Antibody Fv design against a Succinatimonas anti-sigma factor antagonist

Target sequence: MKITPENFEKYTILTVEGRVDATTAETFYTQTAEFLEKDNKPLLLDFSNLEYISSAGLRSVLKIAKNCQTKHLFFACFALQKPVADVFKFSGFNTIIKIFADKDSAIASLTC

Starting Fv, with each chain numbered sequentially: VH: QVQLQESGPGLVKPSETLSLTCTVSGYSSDDLAWWNWIRQPFGKGLEWMGYILQEEITKFNPSLKNRVTISRDTSKNQFSLKLSSVTAADTAVYYCARRDIETLEDYWGQGTTVTVSS VL: DIQMTQSPSSLSASVGDRVTITCRASQDIDGLLNWYQQKPGKAPKLLIYYTDNLQSGVPSRFSGSGSGTDYTFTISSLQPEDIATYFCQQVYSLPFTFGGGTKLEIK

Computed backbone of the complex, before any changes:
């Protein structure tokens, strides 16, 4: 599991690669939380290279979402591969997490 | 395994606040789950009122016009419903329900009848 | 809100009959539809989640199918203990909405 940050003036994109499972979910959360604390900007997660997410990974996404909510910061995920999109769908996470088809759609939502 | 029980007053006066508690057992505190309130007027259909998620993220049915509050007390294994400014239209059987996000197991309480009447 | 139109509203059938109940959503719900059984004086019980997955302990005579906006619940051979009201529920978008129910009786 690898996280690559791109820090823009008005938002941050974190590209998440590989797997977020029981062995990596804590690292995913702590690294993401550090970026939120440092930058304090809207956060977008690029899931285009995310191959798998477990229930432990979904819990980490919830913690990130709550951190953003507490800070009044926009939070969204985008470009989910079908296996990961199905996990969000069947878990009901699509009702609480903003999900966009691509980067451009996610960025456009920041100006609304 | 998971057991839910609703409790609270069965009679509430118009314009007052309806307050119910759901006591839950048989789950692990590590489990991620949807904690729901649903109601059913007698002889009628079911209405989802709202949920709370483990990190205190809440969502409510907009049809209830912001009259609903759902909160959770993890130290007591309880979550609660408050519905403000009640009318006779709020007379119903009220259910609490828990759905595990990973296993998708879905358990409901037995329901408690609340009558709104002078 | 997504409206769920359930039909029929009531149904009378004989033991051993094949029973079919339908739900139509006002928009595509991508298979996120549940079926509940509610016996008189009892809480609803989840039978089928996400179109066609049986909840643990549910008899195999119960099944579900469908996609998009159109969903079907089937009892392959009706039993006396299946007297209940059946509800569909979409869990695609908030607020989660239920169908109006189908009251099933034995002739």
């Amino acid at each position: 599991m690898k996280i690559t940050p791109e820090n823009f003036e008005k938002y941050t994109i974190l590209t998440v690669e590989g797997r977020v499972d029981a062995t990596t979910a804590e690292t995913f959360y702590t690294q993401t939380a550090e970026f939120l604390e440092k930058d304090n900007k809207p956060l977008l997660l690029d899931f285009s290279n995310l191959e798998y997410i477990s229930s432990a990974g979904l819990r980490s996404v919830l913690k990130i979402a709550k951190n953003c909510q507490t800070k009044h910061l926009f939070f969204a995920c985008f470009a989910l591969q079908k296996p990961v999109a199905d996990v969000f769908k069947f878990s009901g996470f699509n009702t609480i997490i903003k999900i966009f088809a691509d980067k451009d759609s996610a960025i456009a939502s920041l100006t609304c | 395994q998971v057991q839910l029980q609703e409790s609270g007053p069965g009679l509430v006066k118009p314009s007052e606040t309806l307050s119910l508690t759901c006591t839950v057992s048989g789950y692990s505190s590590d489990d991620l789950a949807w904690w729901n309130w649903i109601r059913q007027p007698f002889g009628k259909g079911l209405e989802w009122m709202g949920y709370i998620l483990q990190e205190e993220i809440t969502k409510f049915n907009p049809s209830l016009k912001n009259r609903v509050t759902i909160s959770r007390d993890t130290s007591k294994n309880q979550f609660s419903l408050k519905l403000s400014s009640v009318t006779a239209a709020d007379t119903a059987v009220y259910y609490c329900a828990r759905r595990d996000i990973e296993t998708l197991e879905d358990y409901w309480g037995q329901g408690t009848t609340v009558t709104v009447s002078s | 809100d997504i409206q769920m139109t359930q039909s029929p509203s009531s149904l009378s059938a004989s033991v051993g009959d094949r029973v079919t109940i339908t739900c139509r959503a006002s928009q595509d719900i991508d298979g996120l539809l549940n079926w509940y059984q509610q016996k008189p004086g009892k809480a609803p019980k989840l039978l089928i989640y996400y179109t066609d997955n049986l909840q643990s302990g549910v008899p195999s005579r119960f099944s579900g199918s469908g996609s998009g906006t159109d969903y079907t619940f089937t009892i392959s051979s009706l039993q006396p203990e299946d007297i209940a009201t059946y509800f569909c529920q979409q869990v695609y978008s908030l607020p989660f909405t239920f169908g109006g129910g189908t009251k099933l009786e034995i002739k």

The structures and binding effects described here, however plausible, are computed and have not been measured.

1. The first mutant combines heavy-chain L32->F and E55->F. L32, in CDR-H1, rests against target R59 and F93, while E55, in CDR-H2, has no stable contact. Carrying both, the binder forms a predicted interaction much stronger than that of the starting design, and it becomes the incumbent. F32 additionally reaches target L58 and L62, and F55 lies against R59, L62, K63 and K66. The rings probably bury both leucines and the aliphatic stems of the basic residues, though their separate contributions are unknown.

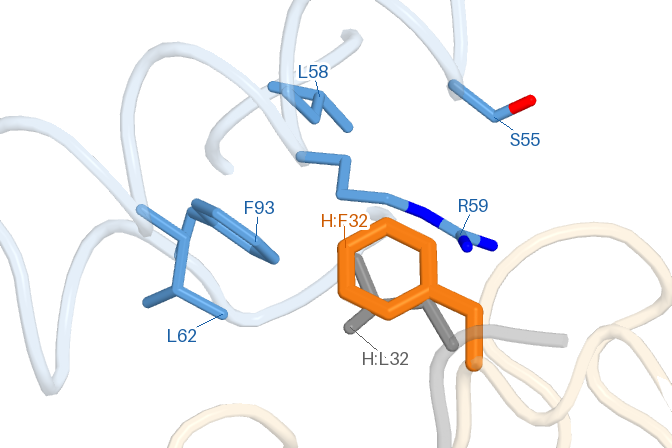
Heavy-chain L32->F near target L58, R59, L62 and F93, with the old side chain gray, the new one orange and target residues blue. In every panel, a dashed line is a polar contact in that particular model; the text follows the consensus of the predictions, so the two can differ.

2. This mutant has heavy-chain W34->L and Y51->W with light-chain Y50->P and F96->H. W34 hydrogen-bonds to the target's S91 backbone and covers G92 and I96, Y51 grazes T95 and I96, Y50 contacts F90 and bonds to its backbone, and F96 meets T95. For predicted binding, the set is detrimental, and the incumbent stays. W51 reaches target I96 and L34 meets S91, but P50 and H96 contribute little. The lost backbone hydrogen bonds and aromatic packing may together be responsible.

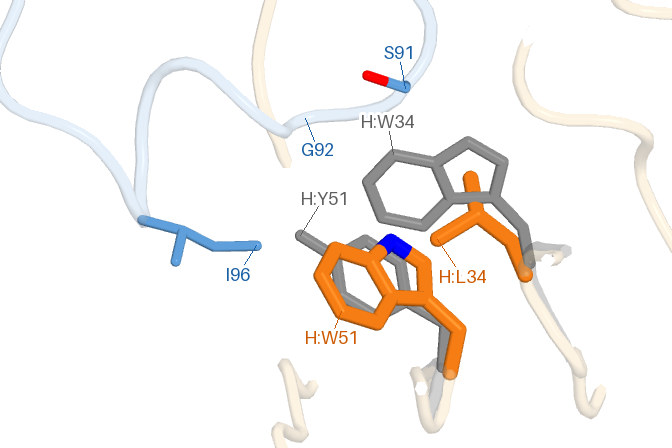
Heavy-chain W34->L and Y51->W near target S91, G92 and I96, with the old binder laid onto the new pose.

3. Heavy-chain F32->W accompanies light-chain D30->G. F32 sits against target L58, R59, L62 and F93, while D30 contacts K89 through packing, a salt bridge and a backbone hydrogen bond. According to the prediction, this mutant binds worse than the incumbent and is dropped. W32 keeps the packing and adds a hydrogen bond to target S55, whereas G30 retains only the backbone bond. Losing the charge pair is a likely cost.

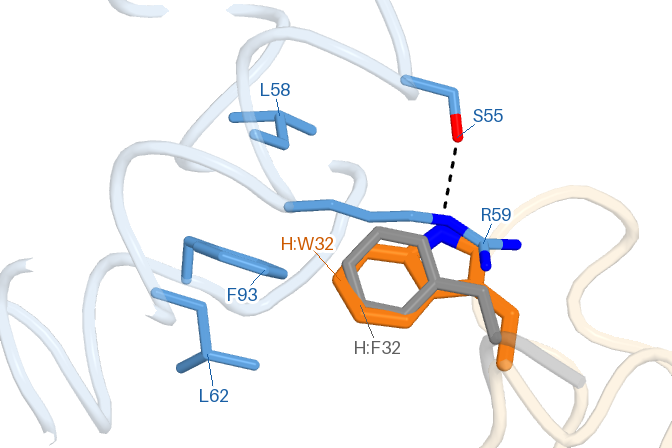
Heavy-chain F32->W beside target S55, L58, R59, L62 and F93.

4. Heavy-chain F55->W is paired with light-chain D30->Y. F55 spans target R59, L62, K63 and K66, and D30 holds K89. With these mutations, the modelled interaction is far weaker than the incumbent's, so neither is kept. W55 preserves the packing and adds a backbone hydrogen bond with target K66, but Y30 leaves K89 and only brushes F90. That makes the light-chain mutation the more obvious suspect.

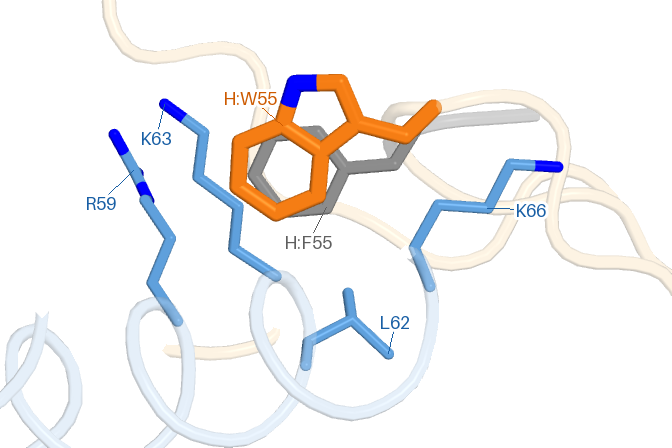
Heavy-chain F55->W against target R59, L62, K63 and K66.

5. Heavy-chain F32->L, F55->I and E102->Q come with light-chain Y50->I. The phenylalanines cover the target's L58–K66 stretch and F93, E102 hydrogen-bonds to target S55, and Y50 bonds to the F90 backbone. For computed binding, the combination is strongly detrimental and is discarded. Both aliphatic heavy-chain replacements lose target R59, L32 also loses F93, and Q102 and I50 pack without hydrogen bonding. These losses probably add up.

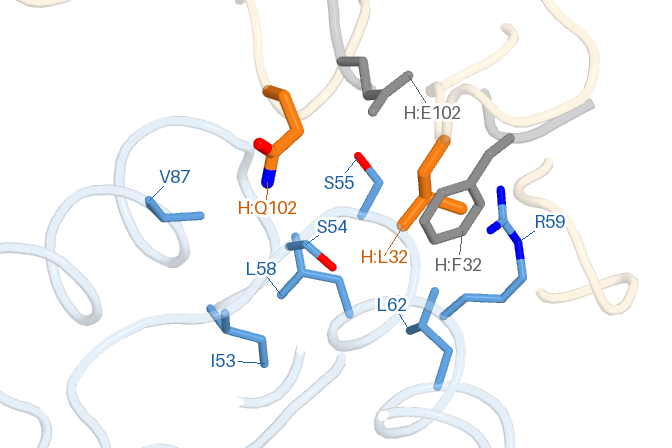
Heavy-chain F32->L and E102->Q near target S55, L58, R59 and L62.

6. Heavy-chain W34->I joins light-chain D30->Y. W34 engages the target's S91 backbone, G92 and I96, and D30 pairs with K89. The prediction has this mutant binding worse than the incumbent, which remains. I34 only skims target S91, and Y30 finds no lasting partner. Either could matter, although the lost K89 salt bridge is shared with mutants 3 and 4.

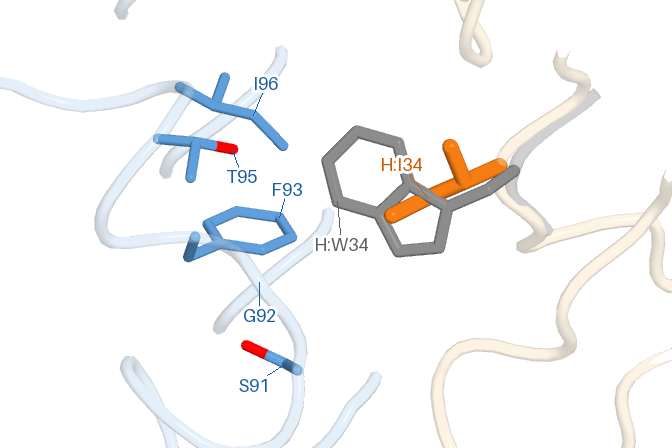
Heavy-chain W34->I near target S91, G92 and I96.

7. Heavy-chain L53->Y and I57->V both fall in CDR-H2. The old residues touch target L62, and I57 also meets K66. Carrying the pair, the binder forms a much weaker predicted interaction than the incumbent, and the pair is set aside. Y53 adds target F93, I96 and a hydrogen bond to the S91 backbone, and V57 adds I96. However, heavy-chain W34 loses I96 and light-chain D30 loosens on K89, so the larger ring may shift the Fv.

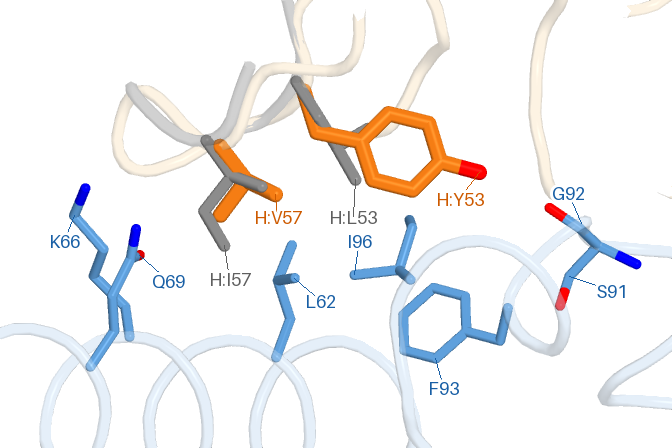
Heavy-chain L53->Y and I57->V near target L62, K66, S91, F93 and I96.

8. Heavy-chain F32->N is combined with light-chain Y92->F. F32 covers target L58, R59, L62 and F93, while Y92 is at the fringe of N94 and T95. For expected binding, the mutations are detrimental, and the incumbent holds. F92 remains peripheral, but N32 is left with a faint touch on target S55. A small polar amide seems poorly suited to this largely hydrophobic patch.

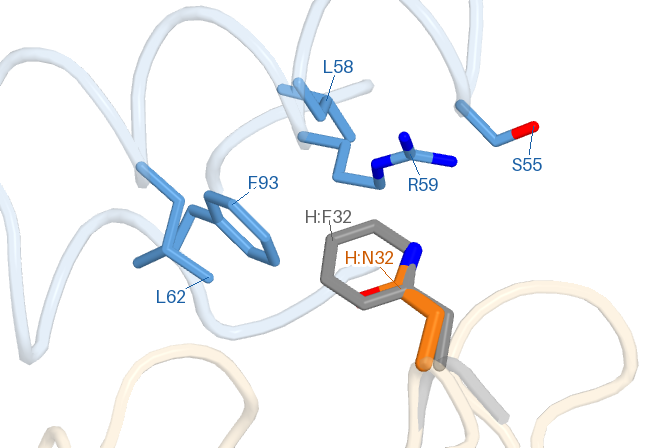
Heavy-chain F32->N near target S55, L58, R59, L62 and F93.

9. Heavy-chain L53->F comes with light-chain Y50->E, Y92->E and L94->P. L53 touches target L62, Y50 engages F90, Y92 grazes N94 and T95, and L94 rests on T95. According to the prediction, the mutant binds far worse than the incumbent and is dropped. No reliable binding arrangement emerges, so contacts cannot explain the result. A carboxylate beside target F90 is one possible liability.

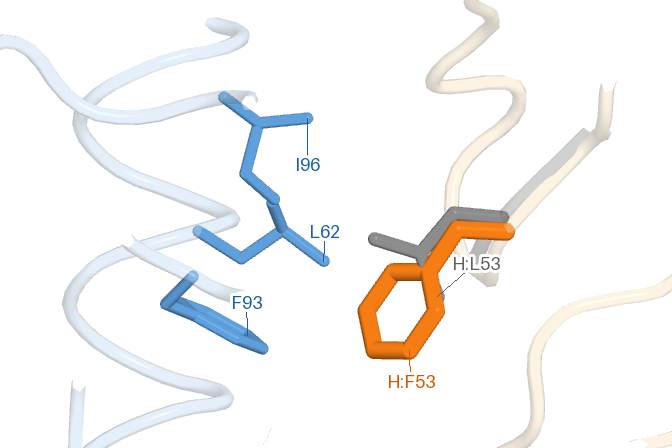
Heavy-chain L53->F near target L62, F93 and I96, with the mutant laid onto the earlier pose.

10. Heavy-chain F55->L is paired with light-chain L32->K. F55 stretches from target R59 to K66, and light-chain L32 lies against K89 and F90. With both mutations, the computed interaction is much weaker than the incumbent's, and neither carries forward. L55 loses target R59, while K32 only brushes F90. A new positive charge near target K89 is probably unfavorable.

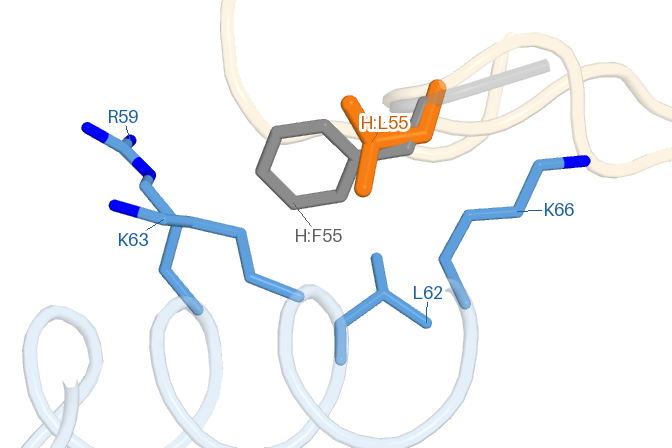
Heavy-chain F55->L beside target R59, L62, K63 and K66.

11. This mutant has heavy-chain E56->S and light-chain Y92->R. E56 scarcely reaches target K66, and Y92 is similarly loose at N94 and T95. For predicted binding, the pair is about neutral, and the incumbent stays. S56 remains marginal, and R92 gains a backbone hydrogen bond with target N94. Both positions appear to be tolerant edges of the interface.

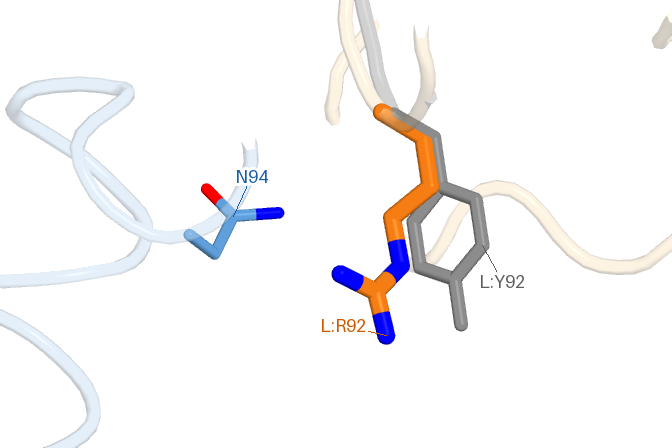
Light-chain Y92->R next to target N94.

12. Heavy-chain E102->N accompanies light-chain L32->W. E102 hydrogen-bonds to target S55, and light-chain L32 contacts K89 and F90. The mutant is predicted to bind far worse than the incumbent and is discarded. Its placement on the target is uncertain. Tryptophan might crowd the site and asparagine might fall short of target S55, but no dependable contacts support either idea.

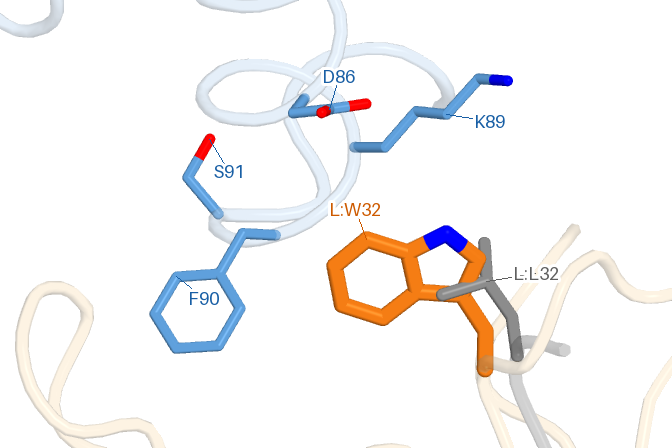
Light-chain L32->W near target D86, K89, F90 and S91.

13. Heavy-chain F32->Y, F55->S and I57->L come with light-chain L94->T. The heavy-chain residues all surround target L62, and L94 meets T95. Carrying these mutations, the binder forms a far weaker modelled interaction than the incumbent, which remains. The model settles on no trustworthy pose. Added polarity around target L62 may be responsible, though this is conjecture.

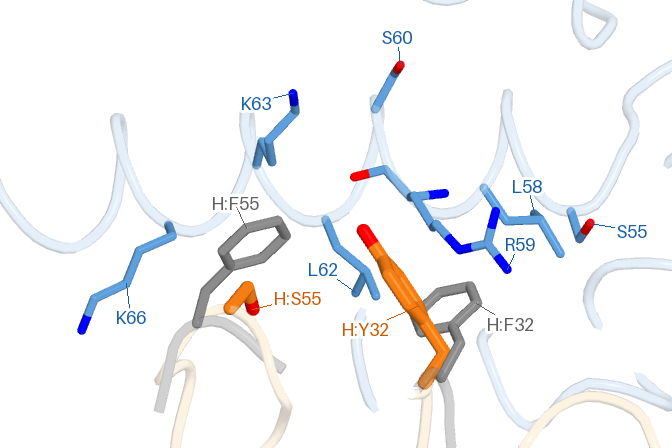
Heavy-chain F32->Y and F55->S near target L58, R59, L62, K63 and K66.

14. The mutations are heavy-chain W34->T and L104->Y. W34 bonds to the target's S91 backbone and covers G92 and I96, while L104, in CDR-H3, only grazes F90. For predicted binding, the pair is beneficial, and this mutant becomes the incumbent. T34 has no persistent contact, but Y104 settles against target F90 and heavy-chain I101 regains S91. Aromatic packing on F90 may supply the gain. The tryptophan is dispensable here, so its loss need not explain mutants 2 and 6.

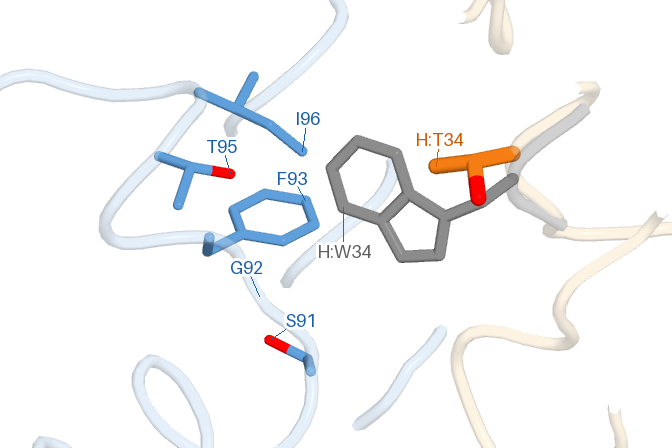
Heavy-chain W34->T near target S91, G92 and I96.

15. This mutant combines heavy-chain F32->L, T34->F, Y51->S and I101->V. F32 covers target L58, R59, L62 and F93, T34 has no partner, Y51 hydrogen-bonds to T95, and I101 meets S91 and F93. According to the prediction, it binds better than the incumbent and replaces it. F34 covers target G92 and I96, L32 keeps L58 and F93, V101 keeps S91 and F93, and S51 is out of contact. The new ring over the G92 loop plausibly outweighs the losses, though no mutant isolates it.

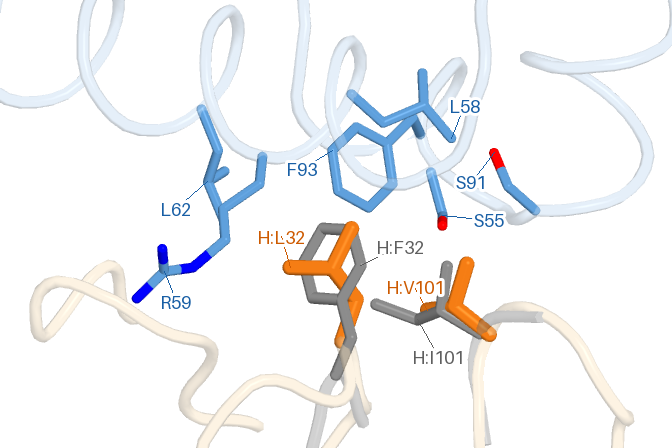
Heavy-chain F32->L and I101->V near target L58, R59, L62, S91 and F93.

16. Heavy-chain L53->N is paired with light-chain V91->A. L53 now nestles among target L62, F93 and I96, while V91 just reaches T95. With this pair, the predicted interaction is much weaker than the incumbent's, and it is not kept. N53 only skims target L62 and I96, A91 loses contact, and heavy-chain I57 leaves L62. The amide probably disrupts a hydrophobic cluster.

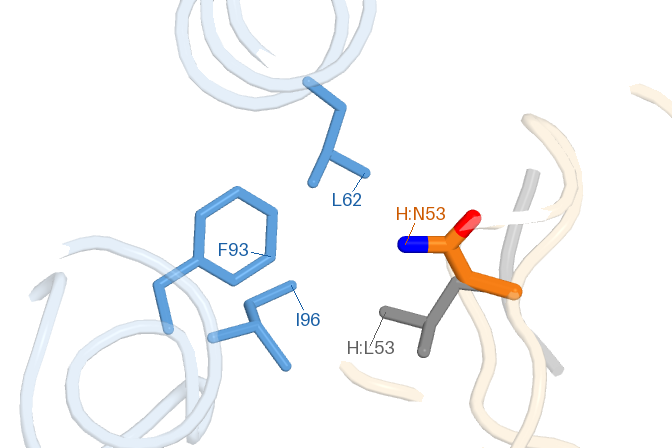
Heavy-chain L53->N among target L62, F93 and I96.

17. Heavy-chain F55->L comes with heavy-chain K59->P. F55 covers target R59, L62, K63 and K66, and K59 touches I96. For computed binding, the mutations are detrimental, and the incumbent stays. P59 keeps target I96, but L55 retains only K63, and heavy-chain F34 and L53 lose packing. Leucine may be too small to span this helix face, or proline may distort CDR-H2.

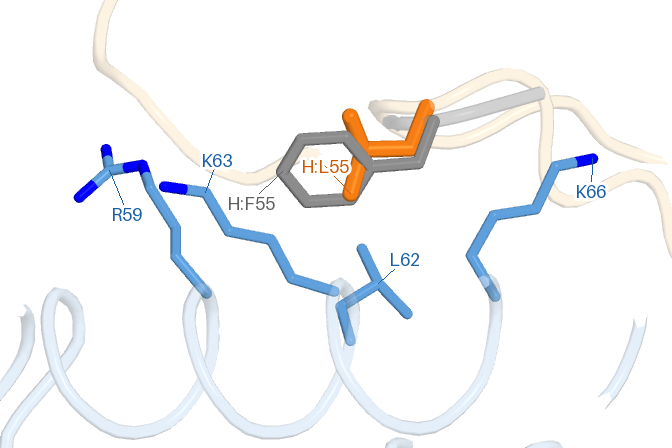
Heavy-chain F55->L near target R59, L62, K63 and K66.

18. Heavy-chain L32->S, I57->N and V101->A join light-chain S93->P. L32 meets target L58 and F93, I57 meets L62 and K66, V101 meets S91 and F93, and S93 grazes T95. The prediction has this mutant binding far worse than the incumbent, and it is dropped. No convincing pose is found, leaving no contacts to interpret. Stripping hydrophobic bulk from around target L62 and F93 is a plausible cause.

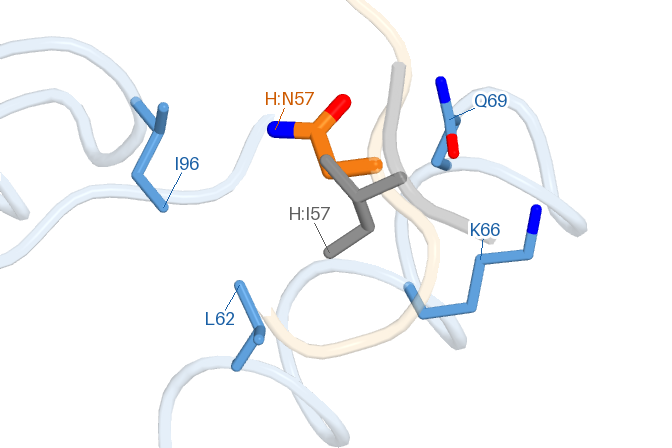
Heavy-chain I57->N near target L62, K66, Q69 and I96, with the mutant laid onto the earlier pose.

Mutant 15 is the best design overall, with a confidently modelled interface and much better predicted binding than the start. Its net mutations are heavy-chain W34->F, Y51->S, E55->F, I101->V and L104->Y.

Final Fv sequence: VH: QVQLQESGPGLVKPSETLSLTCTVSGYSSDDLAFWNWIRQPFGKGLEWMGSILQFEITKFNPSLKNRVTISRDTSKNQFSLKLSSVTAADTAVYYCARRDVETYEDYWGQGTTVTVSS VL: DIQMTQSPSSLSASVGDRVTITCRASQDIDGLLNWYQQKPGKAPKLLIYYTDNLQSGVPSRFSGSGSGTDYTFTISSLQPEDIATYFCQQVYSLPFTFGGGTKLEIK

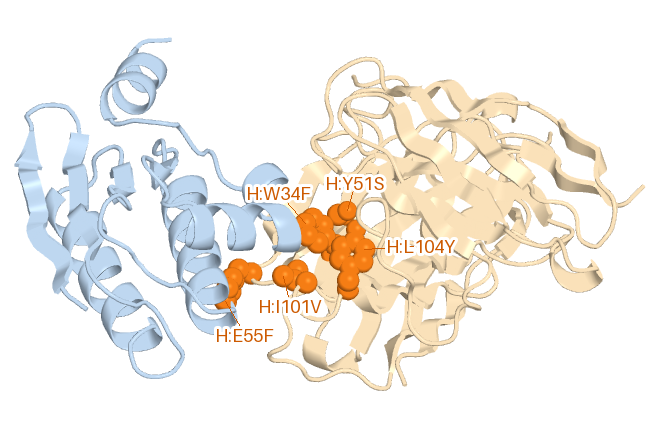
The final complex, with the target pale blue, the binder pale orange and side chains that differ from the start as orange spheres.

The predictions favor hydrophobic coverage of target L58, L62, F93 and I96, using leucine or phenylalanine at heavy-chain 32, leucine at 53, isoleucine at 57 and valine or isoleucine at 101. They favor phenylalanine at heavy-chain 55, across the target's R59–K66 helix face. Phenylalanine at heavy-chain 34 and tyrosine at 104 each arrive in an improving mutant, although Y104 is not among the firm final contacts. On the light chain, they favor D30 pairing with target K89, L32 against K89 and F90, Y50 bonding to the F90 backbone, and L94 and F96 on T95.

The predictions argue against small polar residues in the hydrophobic cluster, a bulky ring at heavy-chain 53, loss of light-chain D30, and lysine or tryptophan at light-chain 32. Every mutant changes several residues, so these position-specific preferences remain inferences.